Substitutions in a minibinder against a thioesterase domain-containing protein

The target is a thioesterase domain-containing protein from Actinomycetota.

Target sequence: MTDMVTSGLDATLGFDYSTISGDGSVASFEAGAVHHQPYGIVHGGTYCALVESLASVSAAKWLQDKGLPASVVGVNNSTDFLKAVRSGRVTGRAVPIHRGRSQQLWQVDITDADDRLVAQGRVRLQNLDNRPS

Starting binder sequence: SYFDMTREEALARFREKIAEAVAKGDDELLDVVFYDMLDVFGDDEGIELFLRFLEDLGNDDAAARYRAEAARR

Computed backbone of the complex, before any changes:
């Protein structure tokens, strides 16, 4: 779990996990230059990355809690961008829609520092190698 | 865990999820449940059960779409 969020794109974008849970993880970042598109608001791709991270971590944690291999791959990410953000802490919260034997579906709500909804996404994930041996 | 369900319990749960997805117009949830049923029951039986549940709900448009998708497998 921890190595999923301490390297790669998540680390580069500064995603800080406050909760890692199979019932819904919470992560945030401080919006700054690395997150911006050319006009100084948070790039839509940053929201996509946070949505993907939260869904994948939460889905993997749920499998781990069931005693299964904590291995998932995203197969679709659909994220709506609702409100511009320039700076401040941005927080995402994952909520499960379907935690299945083969696939999972998660929603992620992203809020700004004033708790306004700024983005919302859904990720469909494929569980990998869920059979004994 | 859902791995401990009886066949009857699994069928009831899948029927409820399909009904939920149909009621909400949630095609993505339908897709996830479809693949889950294929995993639990195998391709042939899973497809047959999924299509039957859609037809029982009167959603012939979704049933036709999934029948076409299943034929491409």
């Amino acid at each position: 779990m921890t190595d999923m969020v301490t390297s790669g794109l998540d680390a580069t974008l500064g995603f800080d996990y406050s909760t890692i849970s199979g019932d819904g993880s919470v992560a945030s970042f401080e919006a700054g230059a690395v997150h911006h598109q050319p006009y100084g608001i948070v790039h839509g791709g940053t929201y996509c990355a946070l949505v993907e991270s939260l869904a994948s971590v939460s889905a993997a944690k749920w499998l781990q809690d069931k005693g299964l291999p904590a291995s998932v791959v995203g197969v679709n990410n659909s994220t709506d961008f609702l409100k511009a953000v320039r700076s401040g802490r941005v927080t995402g919260r994952a909520v499960p829609i379907h935690r299945g034997r083969s696939q999972q579906l998660w929603q992620v709500d992203i809020t700004d520092a004033d708790d306004r909804l700024v983005a919302q996404g859904r990720v469909r994930l494929q569980n990998l190698d869920n059979r004994p041996s | 865990s859902y791995f401990d369900m009886t066949r009857e319990e699994a069928l009831a749960r899948f029927r409820e999820k399909i009904a939920e997805a149909v009621a909400k117009g949630d095609d993505e949830l339908l897709d996830v449940v479809f693949y889950d049923m294929l995993d639990v029951f195998g391709d042939d039986e899973g497809i047959e059960l999924f299509l039957r549940f859609l037809e029982d709900l009167g959603n012939d448009d979704a049933a036709a779409r999934y029948r076409a998708e299943a034929a491409r497998r």

All structures and binding outcomes here are computed predictions, not measurements.

1. Y2->I/F14->Y/Y35->E is predicted to bind better than the starting design and becomes the reference, the best design so far. In the binder's N-terminal loop, I2 keeps tyrosine's contact with target R101 but gives up W62 and G100. Y14 grazes target H98, E35 trades packing on target Q103 for light contact with S102 and R124, and binder V40 now meets target R101. An acid may suit this arginine-rich surface, but no single substitution can be credited.

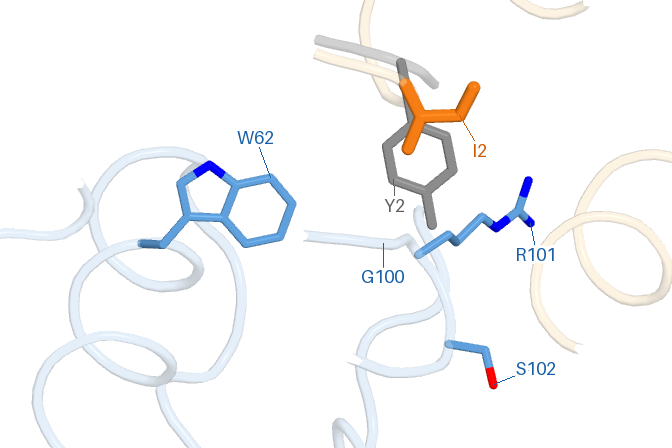
Y2->I beside target W62, G100, R101 and S102, with the old side chain gray, the new one orange and target residues blue. In every panel, a dashed line is a polar contact in that particular model; some don't hold up in repeat predictions, and the text doesn't count them.

2. V32->W/V33->L/E35->Q is predicted to bind far worse, and the mutant cannot be placed reliably. In the reference, V32 on binder helix 2 nestles against target H98, Q103 and R124. Tryptophan may be too bulky there, though the other substitutions could contribute.

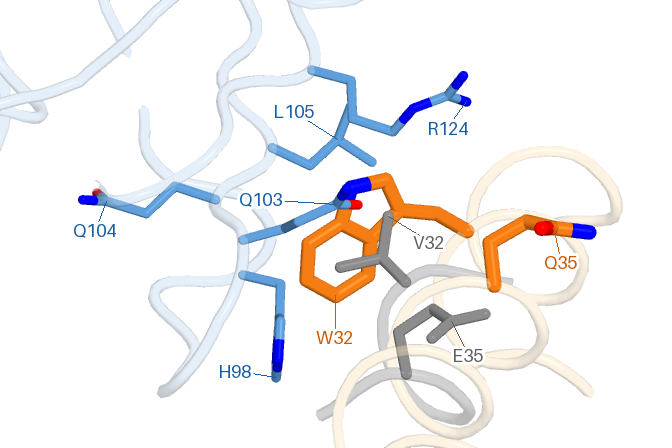
V32->W and E35->Q near target H98, Q103, L105 and R124.

3. D31->N leaves predicted binding about the same, so D31 stays. Its faint contact with target R124 disappears, while binder E28 gains a salt bridge to that arginine, perhaps compensating for the lost charge.

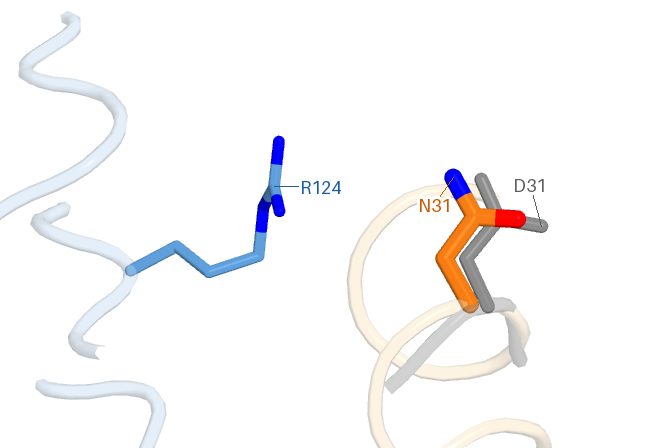
D31->N beside target R124.

4. With I2->E/D26->E/V33->Q, the design is predicted to bind far worse and has no dependable bound structure. Previously, I2 rested on target R101, D26 paired with target R122 and V33 brushed target H98. Making two hydrophobic side chains polar could disturb packing, as could lengthening the acid.

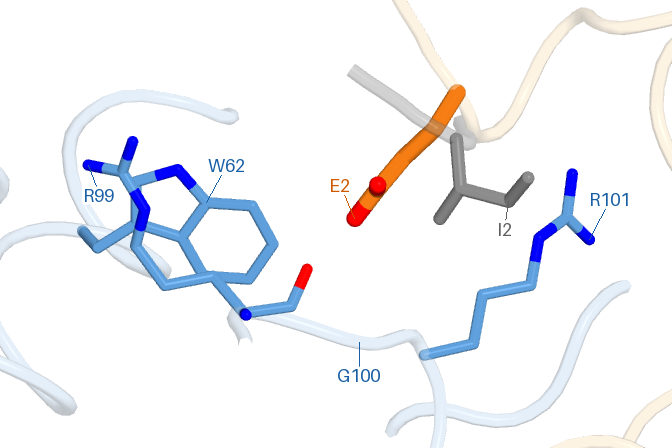
I2->E with target W62, R99, G100 and R101.

5. F3->E/V32->T/D36->Q is predicted to bind far worse, with its placement uncertain. In the reference, F3 lies against target W62, L68 and R101, while D36 hydrogen-bonds to target H98 and the backbone of R101, S102 and Q103. The mutant alters both and makes binder position 32 polar, so the cause is unresolved.

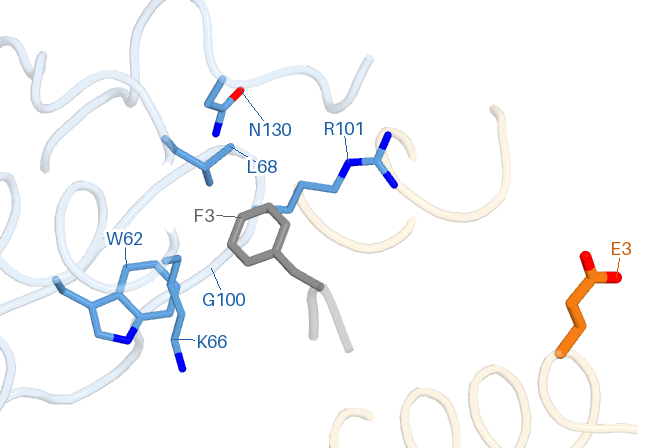
F3->E, with the mutant laid onto the reference pose, near target W62, L68 and R101.

6. D36->A alone is predicted to bind far worse, and no convincing complex emerges. Alanine cannot make aspartate's hydrogen bonds to target H98 and the R101 to Q103 backbone. A carboxylate is well suited to gathering backbone NH groups in a loop, so this isolated loss suggests that D36 anchors helix 2.

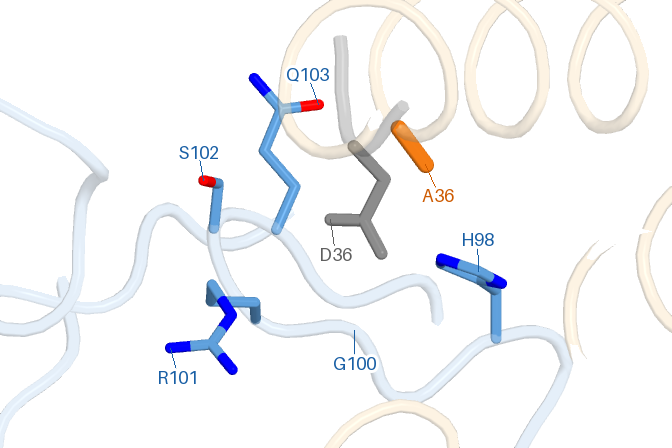
D36->A beside target H98 and G100 through Q103.

7. The mutant S1->G/E28->K/D31->S is predicted to bind worse. In the reference, S1 touches target K66, E28 lies on target L105 and D31 skims target R124. The new contacts are uncertain, but lysine may be repelled by target R122 and R124.

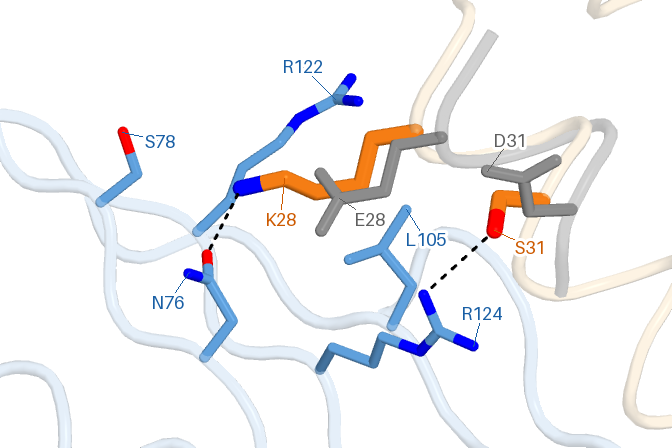
E28->K and D31->S near target L105, R122 and R124.

8. A10->Y/V22->T is predicted to bind better, and both helix 1 substitutions enter the reference. Y10 reaches across to hydrogen-bond with target R101, where alanine made no lasting contact. Elsewhere, I2 meets target W62, R13 bonds to the target R99 backbone, and D31 forms a salt bridge with target R124. Position 22 has no steady contact before or after, making tyrosine the likelier contributor, though it is not tested alone.

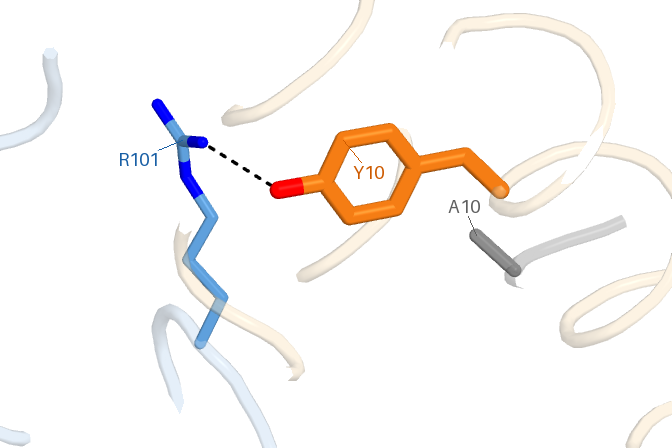
A10->Y beside target R101.

9. I2->V/L29->E/D36->S is predicted to bind far worse and yields no trustworthy arrangement. It shortens I2, which touched target W62, G100 and R101, and puts a charge where L29 lay against target I97, H98 and L105. Given the alanine result, losing the D36 carboxylate may be explanation enough.

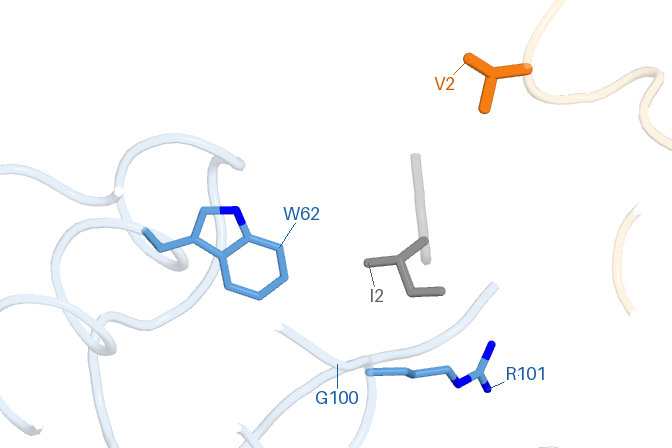
I2->V, with the mutant superposed on the reference pose, near target W62, G100 and R101.

10. For F3->L/E35->D/D36->E, the prediction is worse binding. L3 retains target L68 and R101 but loses N130, D35 exchanges packing on target Q103 for a salt bridge with R124, and E36 preserves aspartate's hydrogen bonds. Meanwhile, binder D31 loses its bridge to target R124, and V32 and D39 lose packing on target Q103 and R101, respectively. The longer acid at 36 may shift the helix.

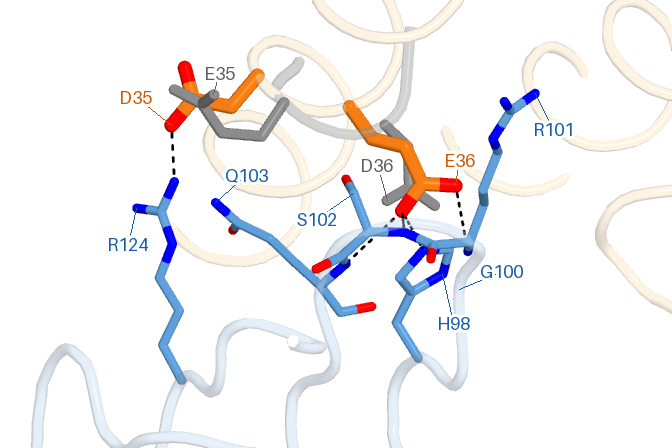
D36->E and E35->D with target H98, G100 through Q103, and R124.

11. Y10->A/K17->E/E35->Y is predicted to bind far worse. A10 loses the hydrogen bond to target R101, and binder I2 leaves target W62. E17 bonds to target H98 instead of the I97 backbone, while Y35 rests on target Q103 as glutamate did. The altered helix 1 hydrogen bonds are a plausible cause, but their effects cannot be separated.

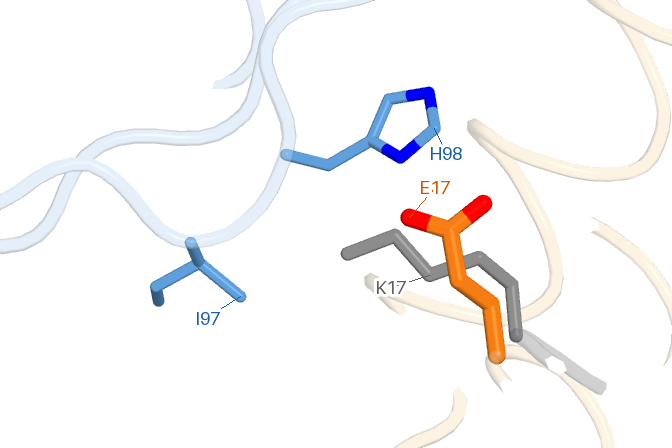
K17->E beside target I97 and H98.

12. With E28->D/V33->L/D36->S, the design is predicted to bind far worse, and its position on the target is unclear. In the reference, E28 engages target L105 and R122, and V33 lightly touches target H98. Serine is probably unable to replace the hydrogen-bond network of D36, as alanine was.

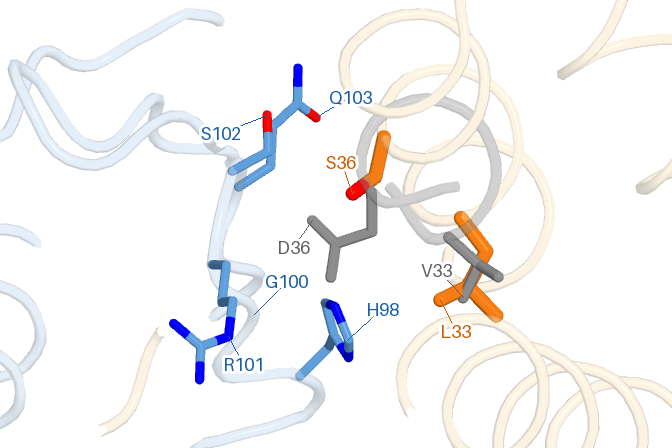
D36->S and V33->L near target H98 and G100 through Q103.

13. F3->L/E35->F is predicted to bind worse. L3 again keeps target L68 and R101 without N130, F35 maintains the contact with target Q103, and binder D39 loses its packing against target R101. These modest contact changes explain little, though losing the ring at 3 or the charge at 35 may matter.

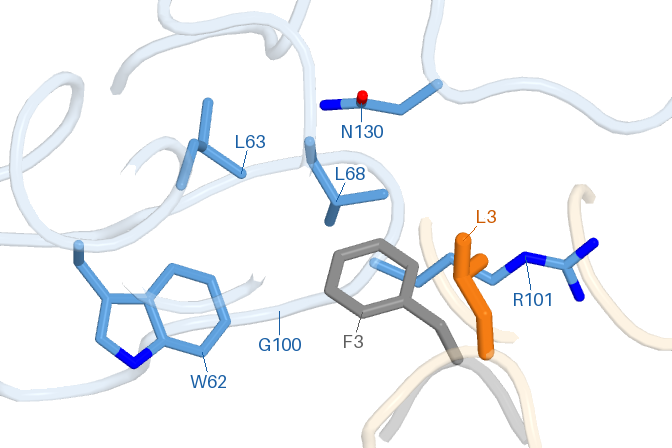
F3->L among target W62, L68, R101 and N130.

14. On its own, E28->D is predicted to bind better and is carried forward, which suggests it was not the problem in mutant 12. The shorter acid keeps both the packing on target L105 and the salt bridge with R122. Binder D31 now packs against target R124, while R13 and K17 lose their bonds to the target backbone and L29 leaves target I97. The contacts do not readily explain the gain.

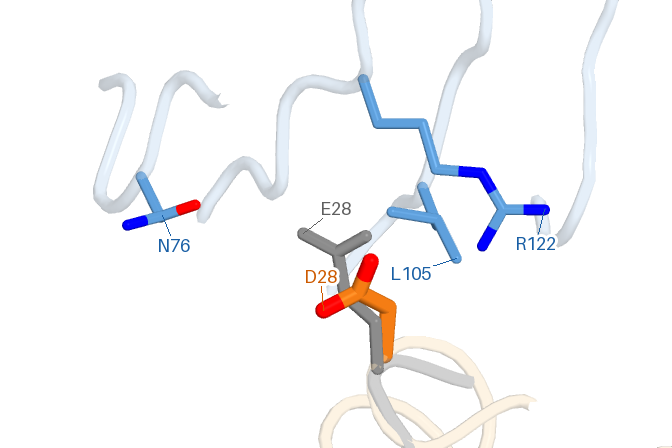
E28->D near target N76, L105 and R122.

15. S1->D/R13->F/K17->R is predicted to bind better and becomes the reference. D1 forms a salt bridge with target K66, where serine had no steady partner. F13 lies against target H98, which R13 only grazed. Whereas K17 simply rested on that histidine, R17 hydrogen-bonds to it and to the target I97 backbone, plausibly helped by arginine's several donors. Any of the three could contribute.

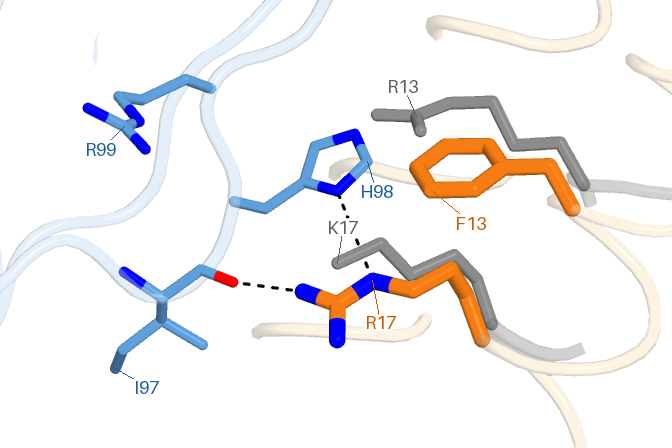
K17->R and R13->F beside target I97, H98 and R99.

16. The mutant Y10->R/D31->Y/V40->W is predicted to bind worse. R10 loses tyrosine's bond to target R101, perhaps through charge repulsion. Y31 and W40 still lie on target R124 and R101, respectively, adding bulk without new partners. Binder I2 moves from target W62 to G100, and target H98 loses its F13 packing and R17 hydrogen bond, although binder D39 gains a backbone hydrogen bond with target R101.

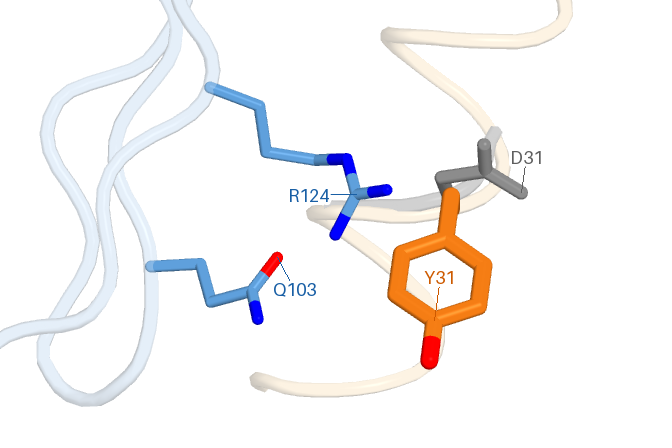
D31->Y near target Q103 and R124.

17. F3->S/E35->L/D39->A is predicted to bind worse. Serine keeps none of phenylalanine's contacts with target W62, K66, L68 and R101, and A39 gives up the salt bridge to target R101. L35 still meets target Q103, but binder D1 and D31 lose their links to target K66 and R124, respectively. Lost packing and lost charge pairing may both matter.

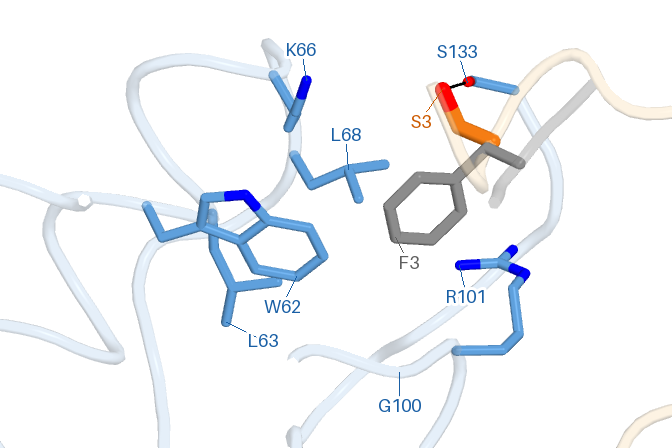
F3->S among target W62, K66, L68 and R101.

The best design is mutant 15, which has a confidently modelled interface and is predicted to bind far better than the start. It carries S1->D/Y2->I/A10->Y/R13->F/F14->Y/K17->R/V22->T/E28->D/Y35->E.

Final binder sequence: DIFDMTREEYLAFYRERIAEATAKGDDDLLDVVFEDMLDVFGDDEGIELFLRFLEDLGNDDAAARYRAEAARR

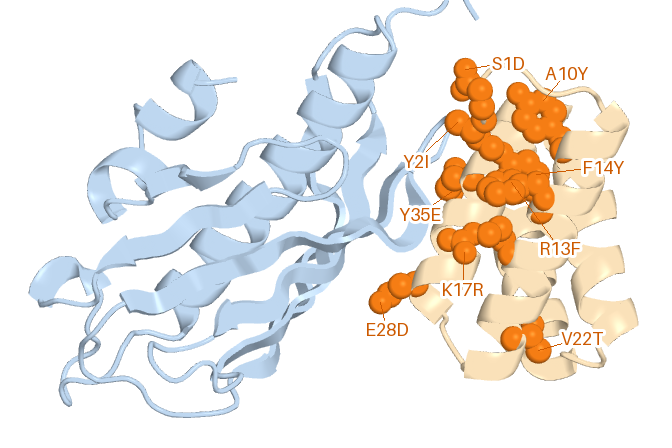
The final complex, with the target pale blue, the binder pale orange and side chains that differ from the start as orange spheres.

The predictions most clearly favor aspartate at binder position 36, bonded to target H98 and the R101 to Q103 backbone. Every mutant replacing it fares worse, though only alanine is tested alone. Around it, they favor compact hydrophobic residues at 29 and 32 against target H98, and acids facing the target's arginines: D26 and D28 at R122, and D39 at R101. Aspartate is preferred to glutamate at 28, while the charge at 31 appears dispensable where tested alone.

On the less direct evidence of combined substitutions, the predictions also favor I2 and F3 against the target patch around W62, an acid at 1 for target K66, and glutamate at 35. On helix 1, they favor Y10 bonding to target R101, with F13 and R17 engaging target H98. They suggest avoiding positive charge at binder positions 10 and 28, bulky or polar residues at 32, and acids in place of the hydrophobic side chains at 2, 3 and 29.